HTH domain-containing protein from a Sulfolobales archaeon is the target.

Target sequence: MELAPRLQETLRIVKSSGEISVTDLALQLRVSEKTARSYVKDLARLGYVEEVGDNRVRFKEPGGTETIDGLRKFVELHEAELRFLKTEVERLREEVSKLKRFAALGK

Parent binder at the outset: SLAELVDRAVRANRATPMPAGQRWKSEHTLIILQNILAKPGVSEADKRVLRSGIRKTKQILRDLDQ

The predicted pose of the binder on its target:
Amino acid sequence: MELAPRLQETLRIVKSSGEISVTDLALQLRVSEKTARSYVKDLARLGYVEEVGDNRVRFKEPGGTETIDGLRKFVELHEAELRFLKTEVERLREEVSKLKRFAALGK
Amino acid sequence: SLAELVDRAVRANRATPMPAGQRWKSEHTLIILQNILAKPGVSEADKRVLRSGIRKTKQILRDLDQ
Repeated sequence: MELAPRLQETLRIVKSSGEISVTDLALQLRVSEKTARSYVKDLARLGYVEEVGDNRVRFKEPGGTETIDGLRKFVELHEAELRFLKTEVERLREEVSKLKRFAALGK
Repeated sequence: SLAELVDRAVRANRATPMPAGQRWKSEHTLIILQNILAKPGVSEADKRVLRSGIRKTKQILRDLDQ
């Protein structure tokens, strides 16, 4: 099934975030919260996202939640996110180390 | 294999640094495992793997509530 362009963009943002508030989603889409909620409801009815908590939305795997293939895609996504986060932590630690050396030089 | 995949899922969920992120990943994992377990034709060996993964995932969620 092909999604309308605005719904495709909404899904991409939710997928990259895993879970995001409707407020932040609206800001990224450059639409009102009312419009963003409408997109979320459409995607939820189609099975692509879940409405969670107060004003938040979570990505559902496109392979569905009923198959081993869906589980594999979910795991691969999150393993990739963890590798990315590990890299970012290492980069930030290096930046802190550089700042500590600068401060130690008495500048 | 299903056993390797379930182990990977649990490890990735445990390694997730933010509690809110760990919670939603574990809740979603639980849904997927329960749905697969409920399918007809699942072998007894696969059922044991799925039940073990469900147990471990529920433990992650309990630990978050501490």

Everything here is computed: the structures are modelled, and each outcome is a model's judgement of the interface, not a laboratory measurement.

Round 1. Someone is deciding whether to order the H28N variant of this binder. Does it bind the target better or worse than the parent?

Prediction: worse; modelled binding drops. H28 sits on the binder's second helix, against the target's F74. N28 is smaller and lacks the aromatic ring, which probably makes it a poorer partner for a phenylalanine. The model does not place the variant reliably, so its new contacts can't be read. The parent keeps H28.

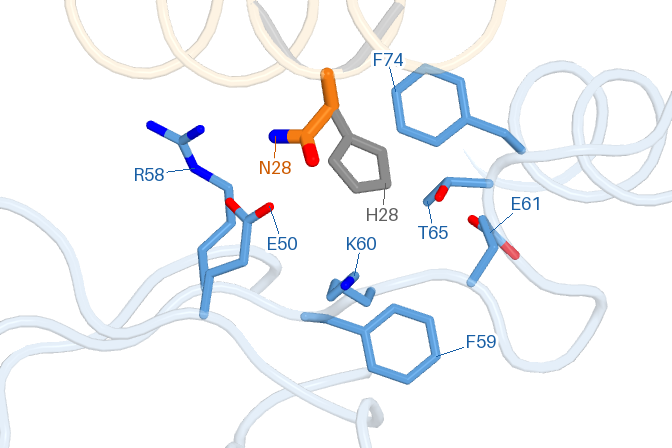
H28N, old side chain in gray and new one in orange, laid onto the parent's pose, with target residues in blue, including F74, E61 and T65. These views use one predicted model apiece and draw its polar contacts as dashes; only those that persist from model to model count as bonds in the text.

Round 2. Does L2K damage the interface between this binder and the target?

Prediction: yes, binding likely suffers. L2, near the start of the binder's first helix, rests on the target's I68, a greasy pairing. Lysine brings a positive charge to that spot, and I68 has nothing to offer a charge, a likely reason for the loss. The variant's own pose is too uncertain to show where K2 goes. L2 stays.

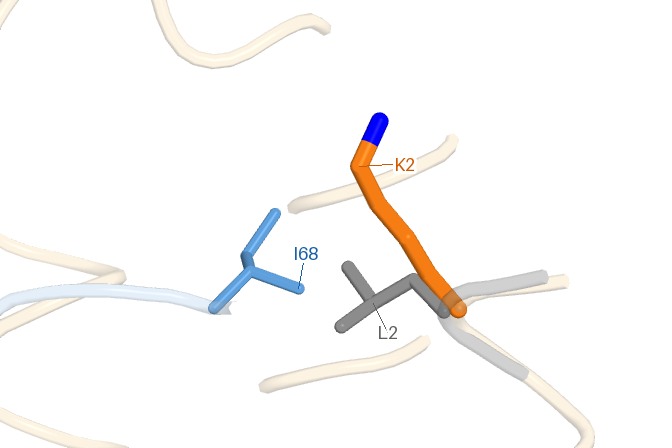
L2K laid onto the parent's pose, beside the target's I68.

Round 3. Is the double change G21D and I32H a gain-of-affinity substitution?

Prediction: yes, affinity improves. Both positions are on helix 2. I32 touches the target's T65, L71 and F74; H32 keeps all three and adds a hydrogen bond to the target's E61. G21 has no steady contact, while D21 comes near the target's E81, a like charge that should not help by itself. The new hydrogen bond is the likelier contributor, but the changes came together, so neither can be credited alone. Both carry forward into the new parent.

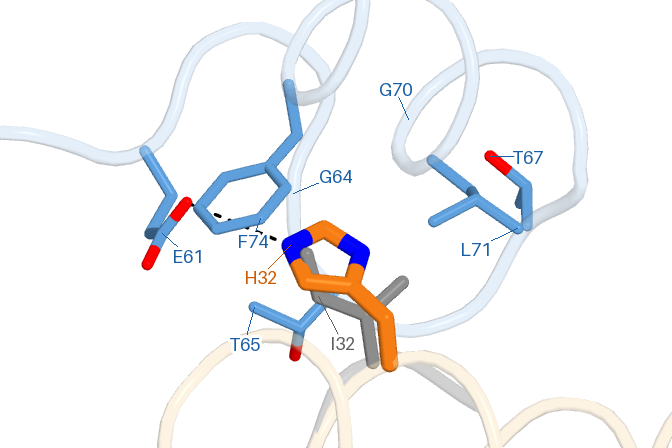
I32H, with the target's E61, T65, L71 and F74 among the residues drawn.

Round 4. If the N35L and K39H variant were made, would it lose its grip on the target?

Prediction: yes, its grip would loosen. In the parent, N35 on helix 2 hydrogen-bonds to the target's T65, through both its side chain and its backbone, and touches E66. L35 cannot hydrogen-bond through its side chain, and lies instead against the target's L11 and Y48. H39, in the loop after the helix, finds the backbone of G64, where K39 had only a faint contact with E66. The whole binder shifts, and W24 loses the target's K15 and F59. Losing N35's polar contacts may matter most, but the pair doesn't settle it. Both changes are dropped.

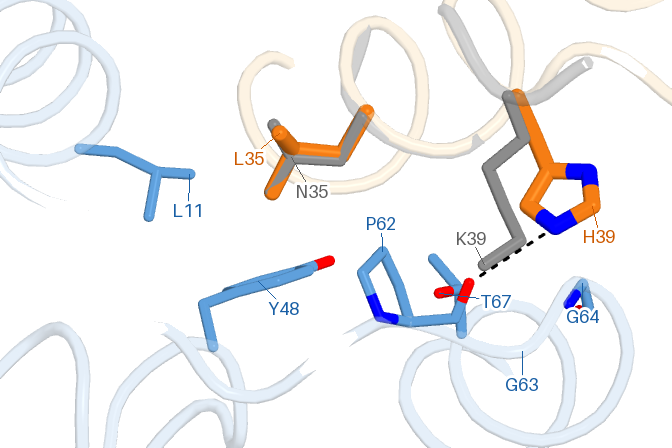
N35L and K39H, with the old binder laid onto the new pose, near the target's L11, Y48, G63 and G64.

Round 5. What is the verdict on L5R with R8H: a help, a hindrance, or neither for binding the target?

Prediction: a hindrance, and a large one. Both residues are on helix 1. L5 nestles against the target's L71, R72 and V75, and R8 touches V75 while forming a salt bridge with E79. R5 would put a positive charge near the target's own R72, a plausible source of trouble, and histidine is a less dependable positive charge than arginine. No trustworthy pose emerges, and the two effects can't be separated. The parent is unchanged.

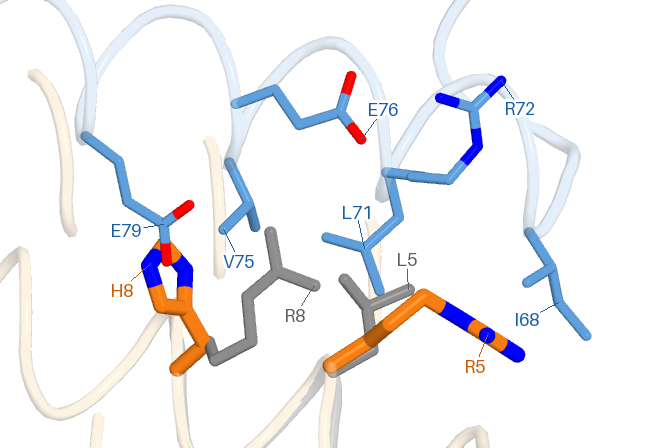
L5R and R8H laid onto the parent's pose, with the target's L71, R72, V75 and E79 among the residues drawn.

Round 6. Does N35P, made alone, bind the target better or worse than the parent?

Prediction: worse; binding is expected to drop. P35 still touches the target's E66, but both hydrogen bonds to T65 are gone, since proline's side chain has no group to form them. Elsewhere, R8 gains a contact with E79 and L33 one with L71, apparently not enough to compensate. N35 stays.

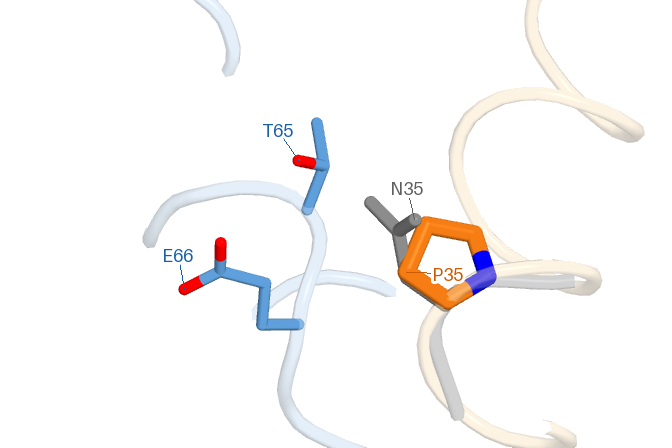
N35P, with the target's T65 and E66.

Round 7. Does the pair R8I and I36F damage the interface?

Prediction: yes, binding likely suffers badly. R8I removes the positive charge that pairs with the target's E79, a probable cost. I36, on helix 2, lies against the target's T67, I68 and L71; phenylalanine is also greasy but bulkier. With no reliable pose, the contacts cannot divide the blame. Neither change is kept.

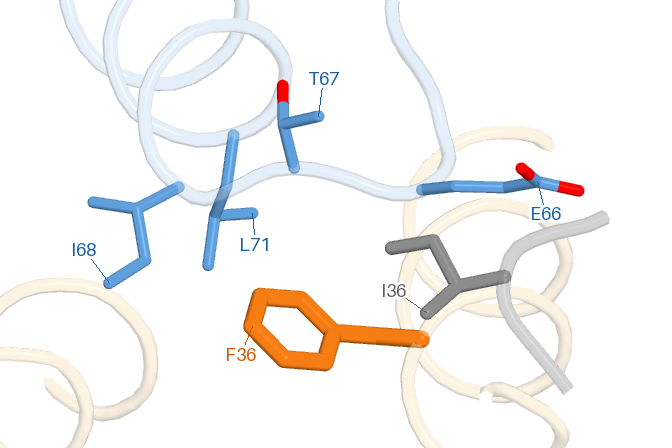
I36F, with the target's E66, T67, I68 and L71.

Round 8. Is L2Q with L5E a gain-of-affinity substitution?

Prediction: no, it sharply reduces affinity. Two greasy residues on helix 1 become polar or charged where the target offers I68, L71 and V75. Water-loving side chains probably sit poorly against those. E5 might have paired with the target's R72, but any such benefit does not rescue the variant. The modelled pose is uncertain, and the parent keeps both leucines.

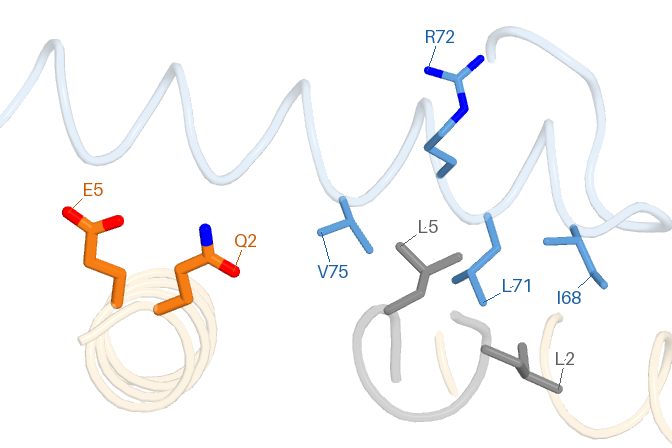
L2Q and L5E laid onto the parent's pose, near the target's I68, L71, R72 and V75.

Round 9. If T29W and K39R were made together, would the binder lose its grip?

Prediction: yes, its grip would loosen greatly. T29, on helix 2, only grazes the target's F74, and K39 only grazes E66, so little contact is at stake in the parent. K39R keeps its positive charge, so the much larger W29 is the likelier culprit, perhaps through crowding. That remains a guess, as the pose is unreliable and the changes were not tried apart. Both are discarded.

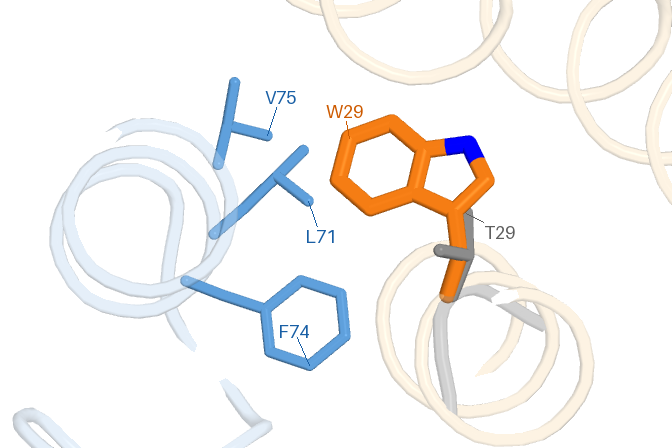
T29W laid onto the parent's pose, beside the target's L71, F74 and V75.

Round 10. What is the verdict on K25W: a help, a hindrance, or neither?

Prediction: a help. K25, on helix 2, touches the target's H78 and forms a salt bridge with E81. W25 gives up that salt bridge but still hydrogen-bonds to E81, and spreads over K15, F74, L77 and H78. The broad aromatic surface probably repays the lost charge. Around it, A12, N13 and T16 of the binder all gain contacts with H78. This change was made alone, so the credit is its own. W25 joins the parent.

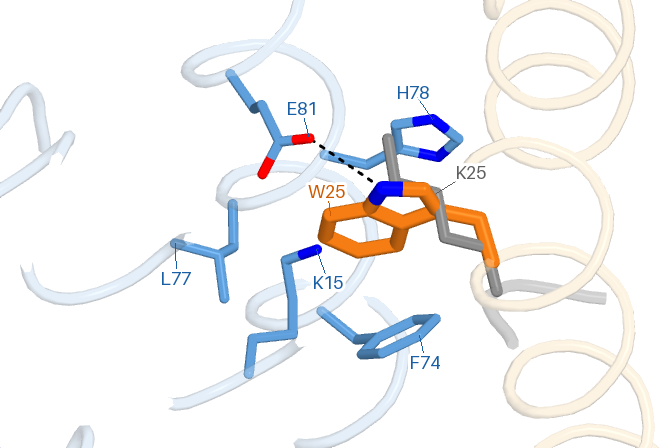
K25W, with the target's K15, F74, L77, H78 and E81.

Round 11. Does the L2E and R8P variant bind better or worse than the parent?

Prediction: much worse. E2 places a charge beside the target's greasy I68, and P8 cannot make the salt bridge R8 has with E79. Either loss could hurt, and proline also tends to disturb a helix. The pose is not dependable enough to say which dominates. The parent stands.

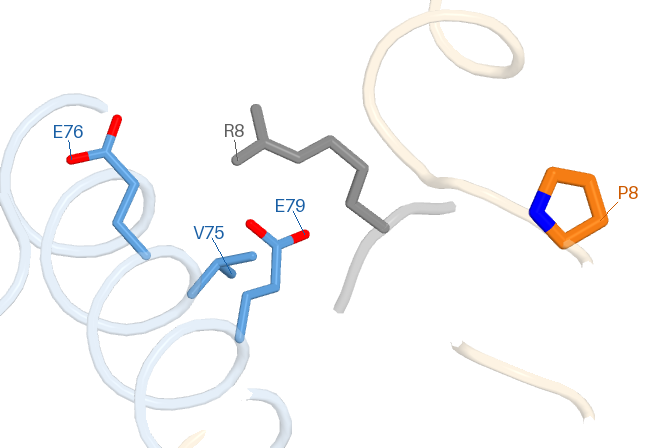
R8P laid onto the parent's pose, near the target's V75, E76 and E79.

Round 12. Does L5I damage the interface?

Prediction: no, binding likely holds at about the same level. I5 still touches the target's L71 and R72, though it loses V75. Isoleucine is as greasy as leucine and the same size, which probably explains the tolerance. With no gain to show, the parent keeps L5.

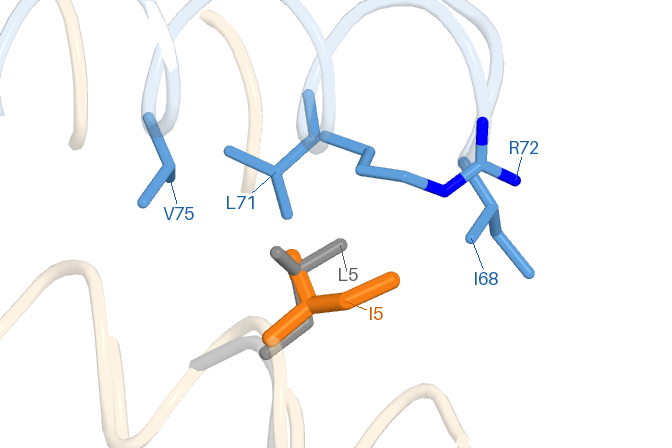
L5I, with the target's I68, L71, R72 and V75.

Round 13. Is L5I combined with N13F a gain-of-affinity substitution?

Prediction: yes, affinity improves. N13, toward the end of helix 1, hydrogen-bonds to the target's H78; F13 trades that for a contact between aromatic rings. I5 again keeps L71 and R72. Some contacts disappear, including R8 with V75 and H28 with E61, while I36 gains E66. Because L5I alone made no real difference, the gain points to F13, or to the two acting together. Both enter the parent.

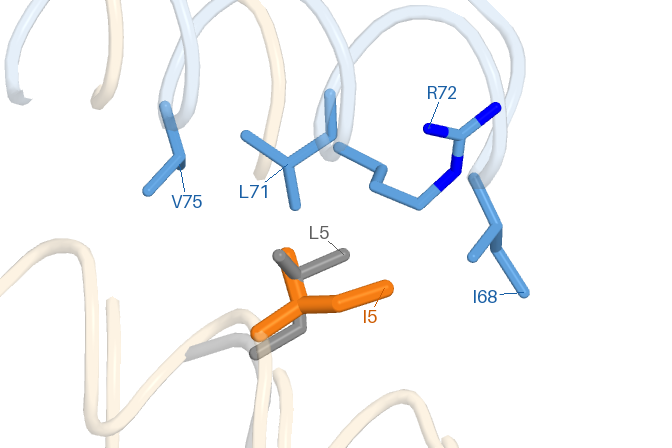
L5I, with the target's I68, L71, R72 and V75.

Round 14. If F13N and D21G were made, undoing two earlier changes, would the binder lose its grip?

Prediction: yes, its grip would loosen. N13 recovers its hydrogen bond to H78 but gives up the aromatic contact. G21 has no charge, so D21's salt bridge with the target's R12 vanishes, and W25 loses its contacts with E81. Both reversals plausibly cost something, in shares unknown. The parent keeps F13 and D21.

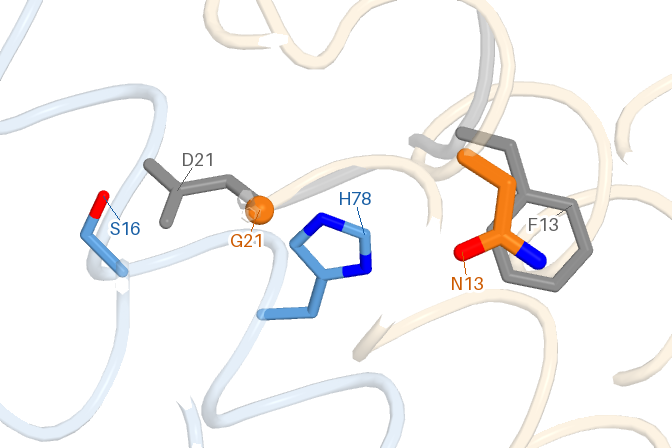
F13N and D21G, with the old binder laid onto the new pose, near the target's S16 and H78.

Round 15. What is the verdict on A9L with I36F?

Prediction: a hindrance. At the changed positions little seems lost: L9 still meets the target's V75, and F36 still meets E66, T67, I68 and L71. The damage shows nearby, where N35 loses both hydrogen bonds to T65 and H32 loses L71. Added bulk may be pushing neighbours out of place, though which change does so is unclear. Neither is kept.

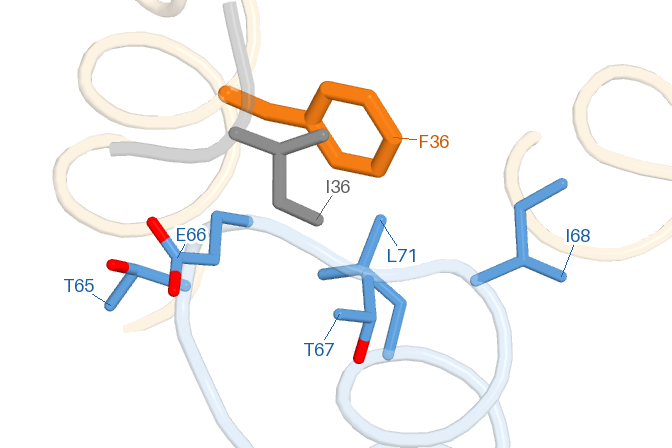
I36F, with the target's T65, E66, T67, I68 and L71.

Round 16. Does K39F bind better or worse than the parent?

Prediction: neither; it's about the same. K39 hydrogen-bonds to the backbone of the target's E66, and F39 barely reaches that residue. Losing the contact without a penalty suggests it contributes little. The parent keeps K39.

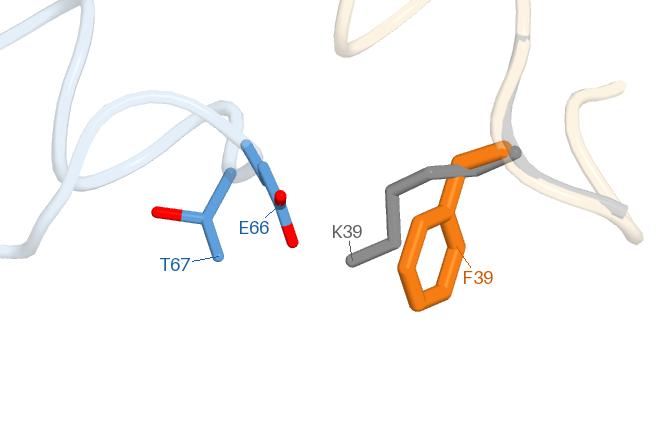
K39F, with the target's E66 and T67.

The parent now standing is the best design of all, carrying L5I, N13F, G21D, K25W and I32H, and it is predicted to bind far better than the starting binder.

Best design: SLAEIVDRAVRAFRATPMPADQRWWSEHTLIHLQNILAKPGVSEADKRVLRSGIRKTKQILRDLDQ

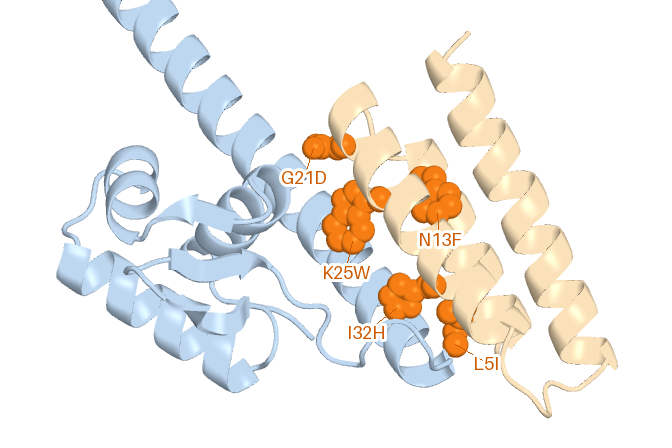
The whole final complex, target in pale blue and binder in pale orange, with side chains that differ from the start shown as orange spheres.

What does this target want from a binder? The predictions favor a greasy edge on helix 1, with L2 on the target's I68 and leucine or isoleucine at position 5 on L71 and R72. Charge at position 2 is best avoided; at position 5 it failed too, though only alongside other changes. R8 looks worth keeping for its salt bridge with E79: every replacement came with a large predicted loss, but never alone.

Around the target's H78, aromatic side chains are favored: W25 clearly, F13 with slightly less certainty. H28 suits F74 better than asparagine does. Near T65 and E61, polar groups that can hydrogen-bond look right, namely N35 and, less certainly, H32. D21, facing R12, also belongs to a favored pair, though its own share is unproven. Extra bulk deserves caution at I36, A9 and T29, where larger side chains appeared only in losing pairs. Position 39 seems forgiving, since losing its contact there changed little.